The target was the C-terminal domain of a DnaA-type protein from Hymenobacteraceae, named for the initiator of bacterial chromosome replication. The site in question was a patch of helical surface with its neighbouring loops and chain ends, and the binder was a nanobody. All structures and binding outcomes here were predicted by computation, and none was measured.

Target sequence: METEVNLDFIQKTVAEYFQVSLDSLKAKTRKKEIVTARQVAMYFAKEFTSHSLKSIGYHFGGRDHSTVIHSVQTVSDLIDTDKKFKASIQELQKKFKSKAG

Starting nanobody: QVQLVESGGGLVQAGDSLRLACAASGITSSIYGIGWFRQAPGKEREYIARISWRHGWTYYADSVKGRYTISRDNAKNTAYLQMNSLKPEDTANYYCAARIGDSGGRRPDDYDYWGQGTQVTVSS

This is the structural model for those sequences.
């Protein structure tokens, strides 16, 4: 029996972690705090689900797959260059690994 | 194009350890991740473990968690699967796979390139 982390769980967990509303992850707002949370949620969607980039984009307010690619790249670059950001990703990652089989 | 060659399989007794290797060649810069799967006769391929290529994040199926360790050696473009405390239930043909695609990593359909397989047989 396998357990899978789904997009809803990722969105809720990341929104809670960054203290932003779940709806804001799907909105068009470009406020820095919300953009960061949204990009992190897309990054984990790619890491923990079997959803395509196109499908991920649909779950984040109908964004196209190029936006998802850019978001994953941005998070990946920050993990390499920002120690506090990397620690945040690792903390979130633990939450997803505890639910994933 | 990416080519994958597994090695390290064999016949062992329950409780033994083995280390499998998955050597990648070709356009390896395109790899997002490497996964290991196994297939026992008459069964579908079972996800075991995966490693993300850029940051080395490791993930494990519940059936092997605590007993198997996935790692990589960037200089050799090789991923490894260390298998400890082997059980007869671990008997299978073991495959490594490379994911070039955009998401996933837990299902065979998420992977674009596959090795030929290496047999692991664990006797009781």
């Amino acid at each position: 029996m396998e357990t899978e982390v789904n997009l809803d769980f990722i969105q809720k967990t990341v929104a809670e972690y960054f203290q932003v509303s779940l709806d804001s992850l799907k909105a068009k707002t470009r406020k820095k705090e919300i953009v960061t949370a949204r990009q992190v949620a897309m990054y984990f969607a790619k890491e923990f689900t079997s959803h395509s980039l196109k499908s991920i984009g649909y779950h984040f307010g109908g964004r196209d797959h190029s936006t998802v690619i850019h978001s994953v790249q941005t998070v990946s670059d920050l993990i390499d260059t920002d120690k506090k950001f990397k620690a945040s990703i690792q903390e979130l990652q633990k939450k997803f690994k505890s639910k994933a089989g | 194009q990416v080519q994958l060659v597994e090695s390290g399989g064999g016949l062992v007794q329950a409780g033994d350890s083995l280390r499998l290797a998955c050597a990648a060649s070709g356009i390896t810069s395109s790899i997002y991740g490497i996964g290991w799967f196994r297939q026992a006769p008459g069964k579908e391929r079972e996800y075991i473990a995966r490693i993300s290529w850029r940051h080395g994040w490791t993930y494990y199926a519940d059936s092997v968690k605590g007993r198997y360790t996935i790692s990589r050696d960037n200089a050799k473009n090789t991923a490894y699967l260390q298998m400890n405390s082997l059980k007869p239930e671990d008997t299978a043909n073991y495959y490594c796979a490379a994911r070039i695609g955009d998401s996933g990593g837990r299902r065979p359909d998420d992977y674009d390139y596959w090795g030929q397989g290496t047999q692991v047989t664990v006797s009781s």

Residues are numbered sequentially along each chain, not by an antibody scheme. The starting nanobody could not be placed on the target with confidence, so the contacts of its binding loops, CDR1, CDR2 and CDR3, were unknown.

The first mutant, Ser103 to Leu in CDR3, was predicted to destabilize the complex. A small polar side chain became a larger, greasy one, but neither version had a reliable pose to explain the loss. The start remained the best design so far.

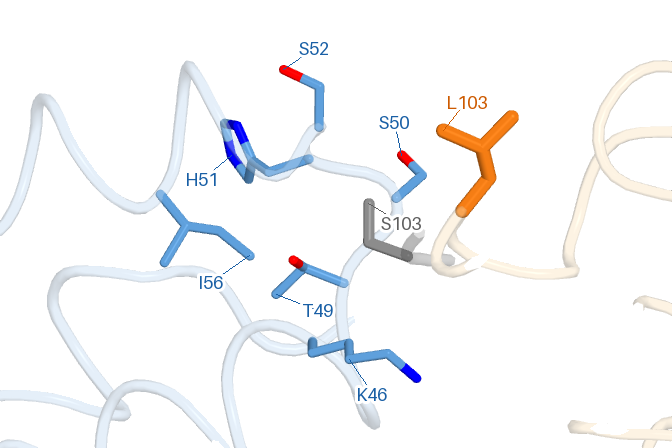
Ser103 to Leu, with the old side chain in gray, the new one in orange and target residues, including Lys46, Thr49, Ser50 and His51, in blue. These views use one predicted model apiece and draw its polar contacts as dashes; only those that persist from model to model count as bonds in the text.

His55 to Tyr, in CDR2, gave a predicted loss against the start. The edit put a larger aromatic ring in place of the imidazole, and the binder's placement stayed uncertain.

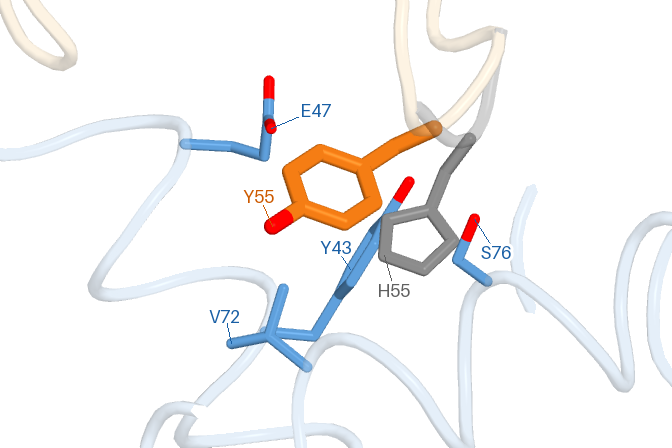
His55 to Tyr with target Tyr43, Glu47, Val72 and Ser76, the old binder laid onto the new pose.

Arg107 to Val, in CDR3, was also predicted to be destabilizing. It traded a long, positive side chain for a short, branched one, with no dependable contacts to compare.

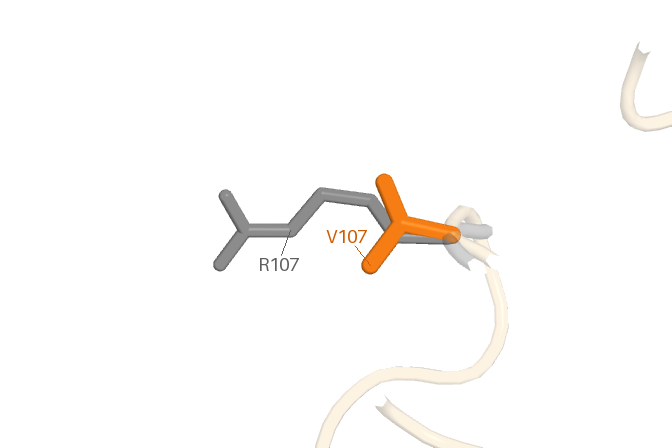
Arg107 to Val, with the old binder overlaid on the new pose and no target residue near enough to draw.

Changing CDR3's Asp102 to Leu brought a predicted loss. Leucine removed the negative charge while keeping a branched shape, and the binding arrangement remained unresolved.

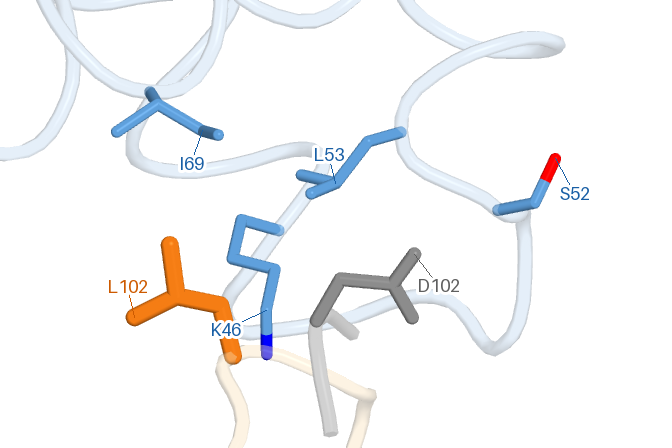
Asp102 to Leu beside target Lys46, Ser52, Leu53 and Ile69.

At the same position, Asp102 to Trp was predicted to destabilize the complex too. Again there was no trustworthy pose, though the two results suggested that adding hydrophobic surface here was of no help.

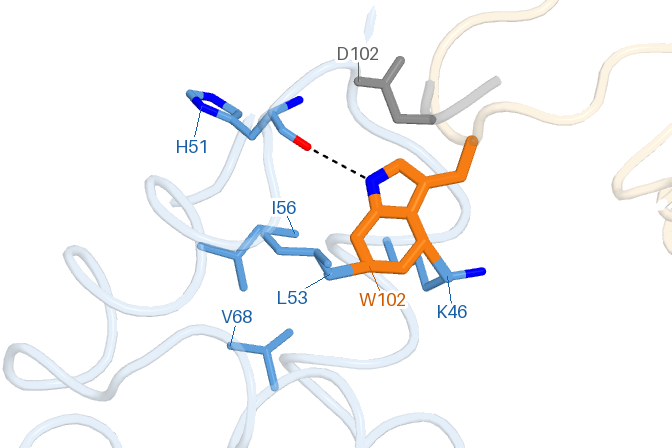
Asp102 to Trp with target Lys46, His51, Leu53, Ile56 and Val68, the old binder superimposed on the new pose.

Arg107 to Tyr came out as a predicted loss. An aromatic ring, like valine before it, fell short of arginine at this CDR3 position, for reasons the uncertain models could not reveal.

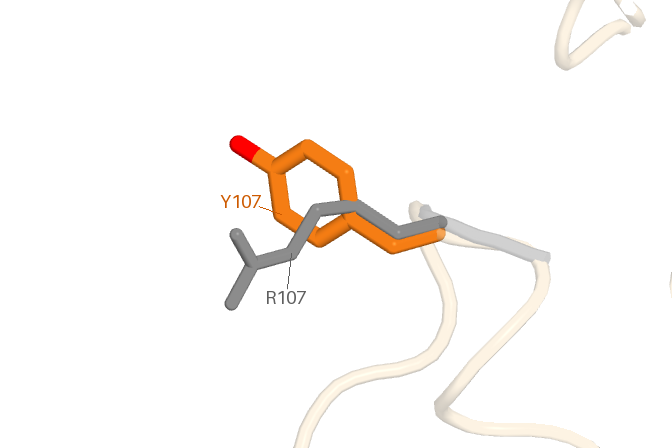
Arg107 to Tyr, with the old binder laid onto the new pose and no target residue within drawing range.

In CDR2, Arg50 to Val was predicted to make the complex less stable. Valine lacks arginine's reach and its side-chain hydrogen bond donors, but without a settled pose the loss could not be tied to any contact.

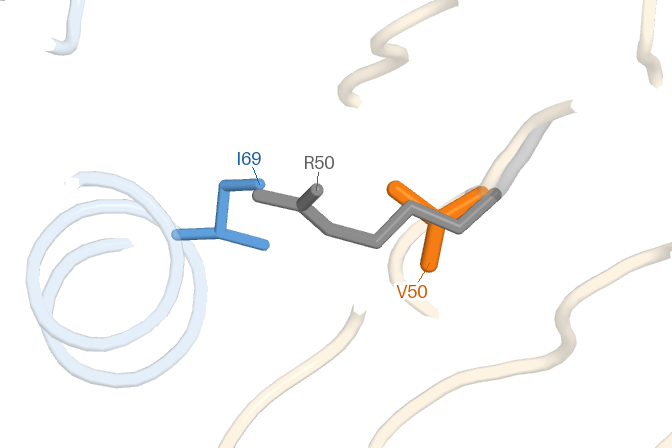
Arg50 to Val with target Ile69, the old binder overlaid on the new pose.

Arg54 to Lys, also in CDR2, produced a predicted loss despite keeping the positive charge. The placement was too doubtful to say why, and the unedited start was still the best design so far.

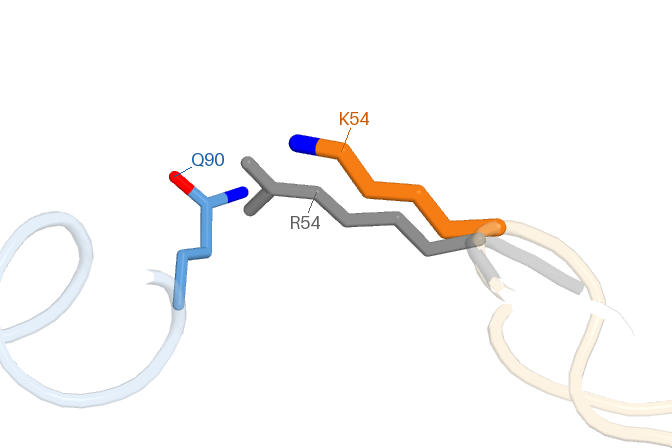
Arg54 to Lys with target Gln90, the old binder superimposed on the new pose.

Ser103 to Gly, in CDR3, was predicted to stabilize the complex greatly. The nanobody now took up a credible pose, in which Gly103 only grazed target Lys46, Thr49, Ser50 and His51. Such light contact hardly explained the gain. Since leucine had done worse than serine here, a reasonable inference was that a side chain got in the way, or that the loop needed backbone angles that glycine adopts most easily. The edit was carried forward.

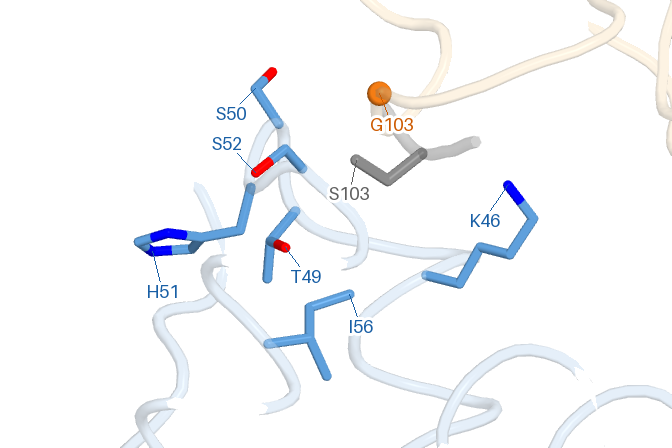
Ser103 to Gly near target Lys46, Thr49, Ser50, His51, Ser52 and Ile56.

On this new background, changing the binder's Gly101 to Phe gave a large predicted loss. The backbone of this CDR3 glycine had formed a hydrogen bond with target Lys46, whereas the mutant could no longer be placed reliably. The bulky ring may have crowded the loop or bent it away from the lysine. Glycine stayed.

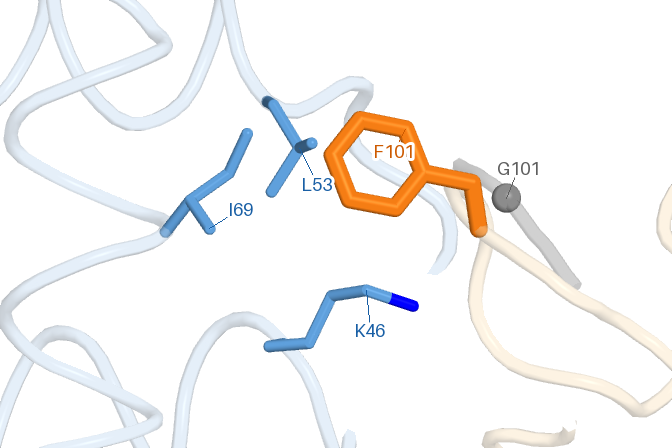
Binder Gly101 to Phe with target Lys46, Leu53 and Ile69.

Tyr32 to Pro, in CDR1, was predicted to destabilize the complex severely. The tyrosine had rested against target Lys46, whose long hydrocarbon stem suits an aromatic neighbour, and with proline the pose became uncertain. Proline both removes the ring and restricts the backbone, so either effect could have been responsible.

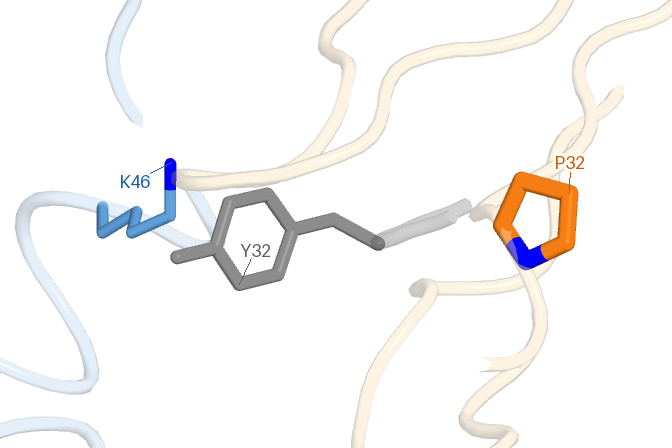
Tyr32 to Pro with target Lys46, the mutant laid onto the earlier design's pose.

Arg106 to His, in CDR3, led to a large predicted loss. Arginine had made a salt bridge with target Glu2 and a hydrogen bond to the backbone of target Gly101, touching both ends of the target chain. The mutant had no dependable placement. Histidine is shorter and mostly uncharged at neutral pH, so it probably could not serve the same partners. The best design so far still carried only Ser103 to Gly.

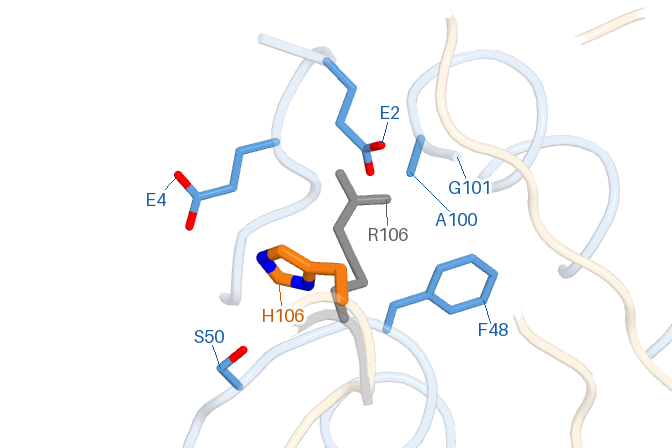
Arg106 to His among target Glu2, Glu4, Phe48, Ser50, Ala100 and Gly101.

Asp102 to Gly, in CDR3, led to a large predicted gain. Aspartate had lain against target Ser52 and Leu53, while glycine instead made a backbone hydrogen bond to target Lys46. Contacts appeared elsewhere too: binder Tyr32 gained a hydrogen bond to target Glu47, and binder Gly104 formed a backbone-to-backbone hydrogen bond with target Lys46.

The binder now had an unbroken run of glycines from 101 to 104, which plausibly let its main chain settle closely against the target. Leucine and tryptophan had also removed the charge at 102 without benefit, pointing to small size or flexibility as the useful property, although both were tried while Ser103 was still present. This double mutant became the best design so far.

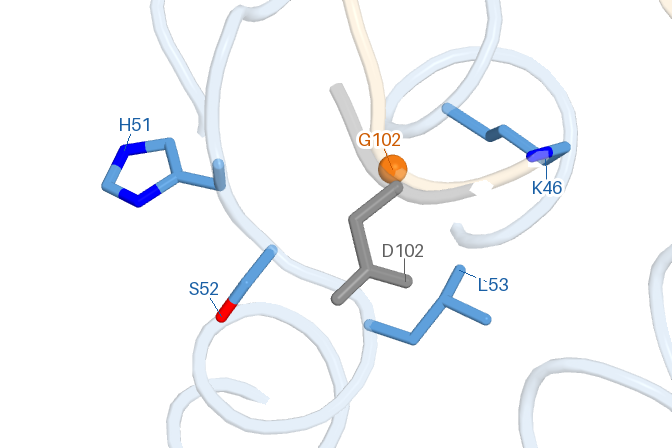
Asp102 to Gly beside target Lys46, His51, Ser52 and Leu53.

Made on the double mutant, Arg54 to Leu was predicted to destabilize the complex sharply. This CDR2 arginine had leaned on target Ser76 and formed salt bridges with target Asp77 and Asp80. With leucine, confidence in the pose was lost, probably because a hydrocarbon side chain offered nothing to that acidic patch. The edit was dropped.

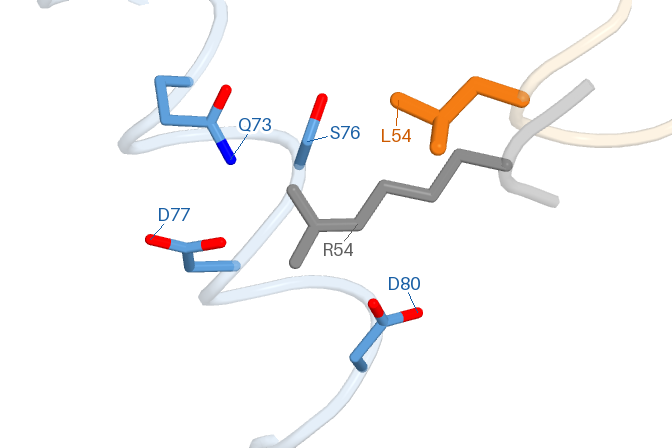
Arg54 to Leu with target Gln73, Ser76, Asp77 and Asp80.

Trp57 to Tyr, in CDR2, resulted in a large predicted loss. Tryptophan had hydrogen-bonded to target Tyr43 while nestling against target Ile79, Lys86, Gln90 and Gln93, and the mutant had no convincing pose. Tyrosine is also aromatic and can donate a hydrogen bond, but its smaller ring and differently placed donor may have been unable to do both jobs at once.

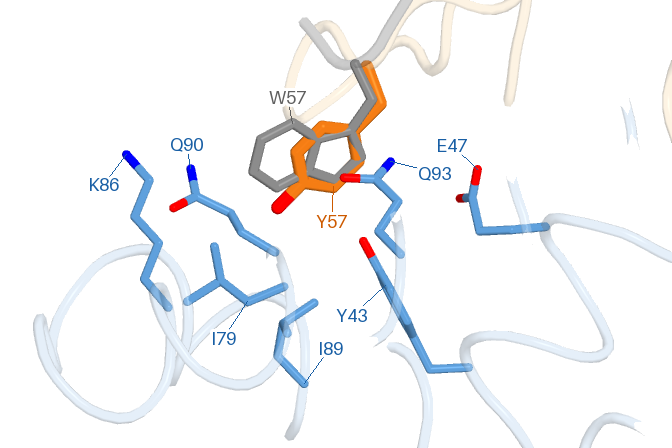
Trp57 to Tyr among target residues including Tyr43, Ile79, Lys86, Gln90 and Gln93.

Tyr59 to His, further along CDR2, was predicted to be strongly destabilizing. Tyrosine had made hydrogen bonds to target Glu47 and Gln93 and sat against target Phe48, Lys97 and Gly101. With histidine, the binder's position was again in doubt. The shorter side chain likely could not reach the same polar partners or cover as much surface.

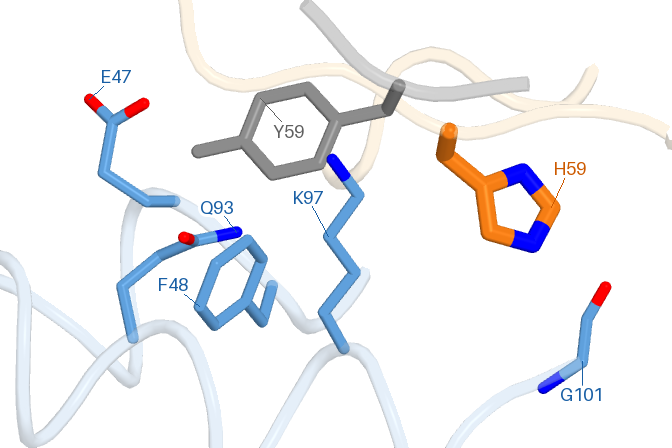
Tyr59 to His with target Glu47, Phe48, Gln93, Lys97 and Gly101.

The best design overall combined Ser103 to Gly with Asp102 to Gly. It represented a large predicted gain over the start, and its interface was modelled with moderate confidence.

Final nanobody: QVQLVESGGGLVQAGDSLRLACAASGITSSIYGIGWFRQAPGKEREYIARISWRHGWTYYADSVKGRYTISRDNAKNTAYLQMNSLKPEDTANYYCAARIGGGGGRRPDDYDYWGQGTQVTVSS

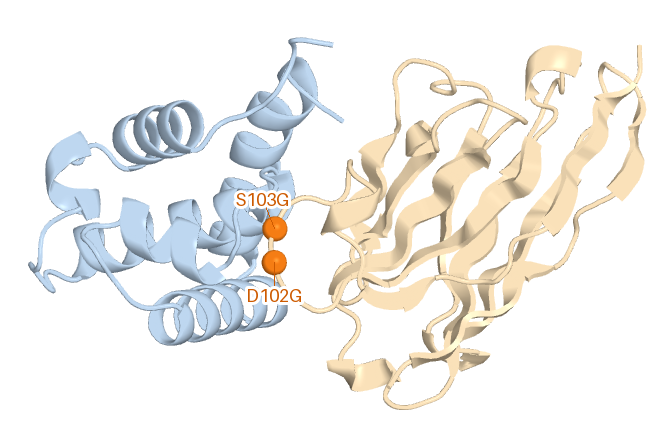
The whole final complex, with the target in pale blue, the binder in pale orange and the edited positions, Asp102 to Gly and Ser103 to Gly, as orange spheres.

Against this target, the predictions favored a CDR3 that made its closest approach with backbone. In the final model, binder Gly102, Gly103 and Gly104 hydrogen-bonded along the target stretch containing Lys46, Thr49 and His51, and glycine was preferred to every alternative tried at binder positions 101 to 103. Further along the loop, the long Arg106 reached target Ala100 and the backbone of target Gly101, though it no longer paired with target Glu2.

The other loops were favored to bind through large side chains: a positive Arg54 facing target Asp77 and Asp80, a broad Trp57 by target Tyr43 and Ile79, and tyrosines at 32 and 59 that combined ring packing with hydrogen bonds to target Glu47. Binder Arg50 and His55 added hydrogen bonds, as did Asp110 and the backbone of Thr58, although those two positions were never varied. The changes to avoid, as far as the predictions went, were adding bulk to the glycine stretch, putting proline at 32, shrinking the aromatic rings at 57 and 59, and replacing the interface arginines with shorter or uncharged residues.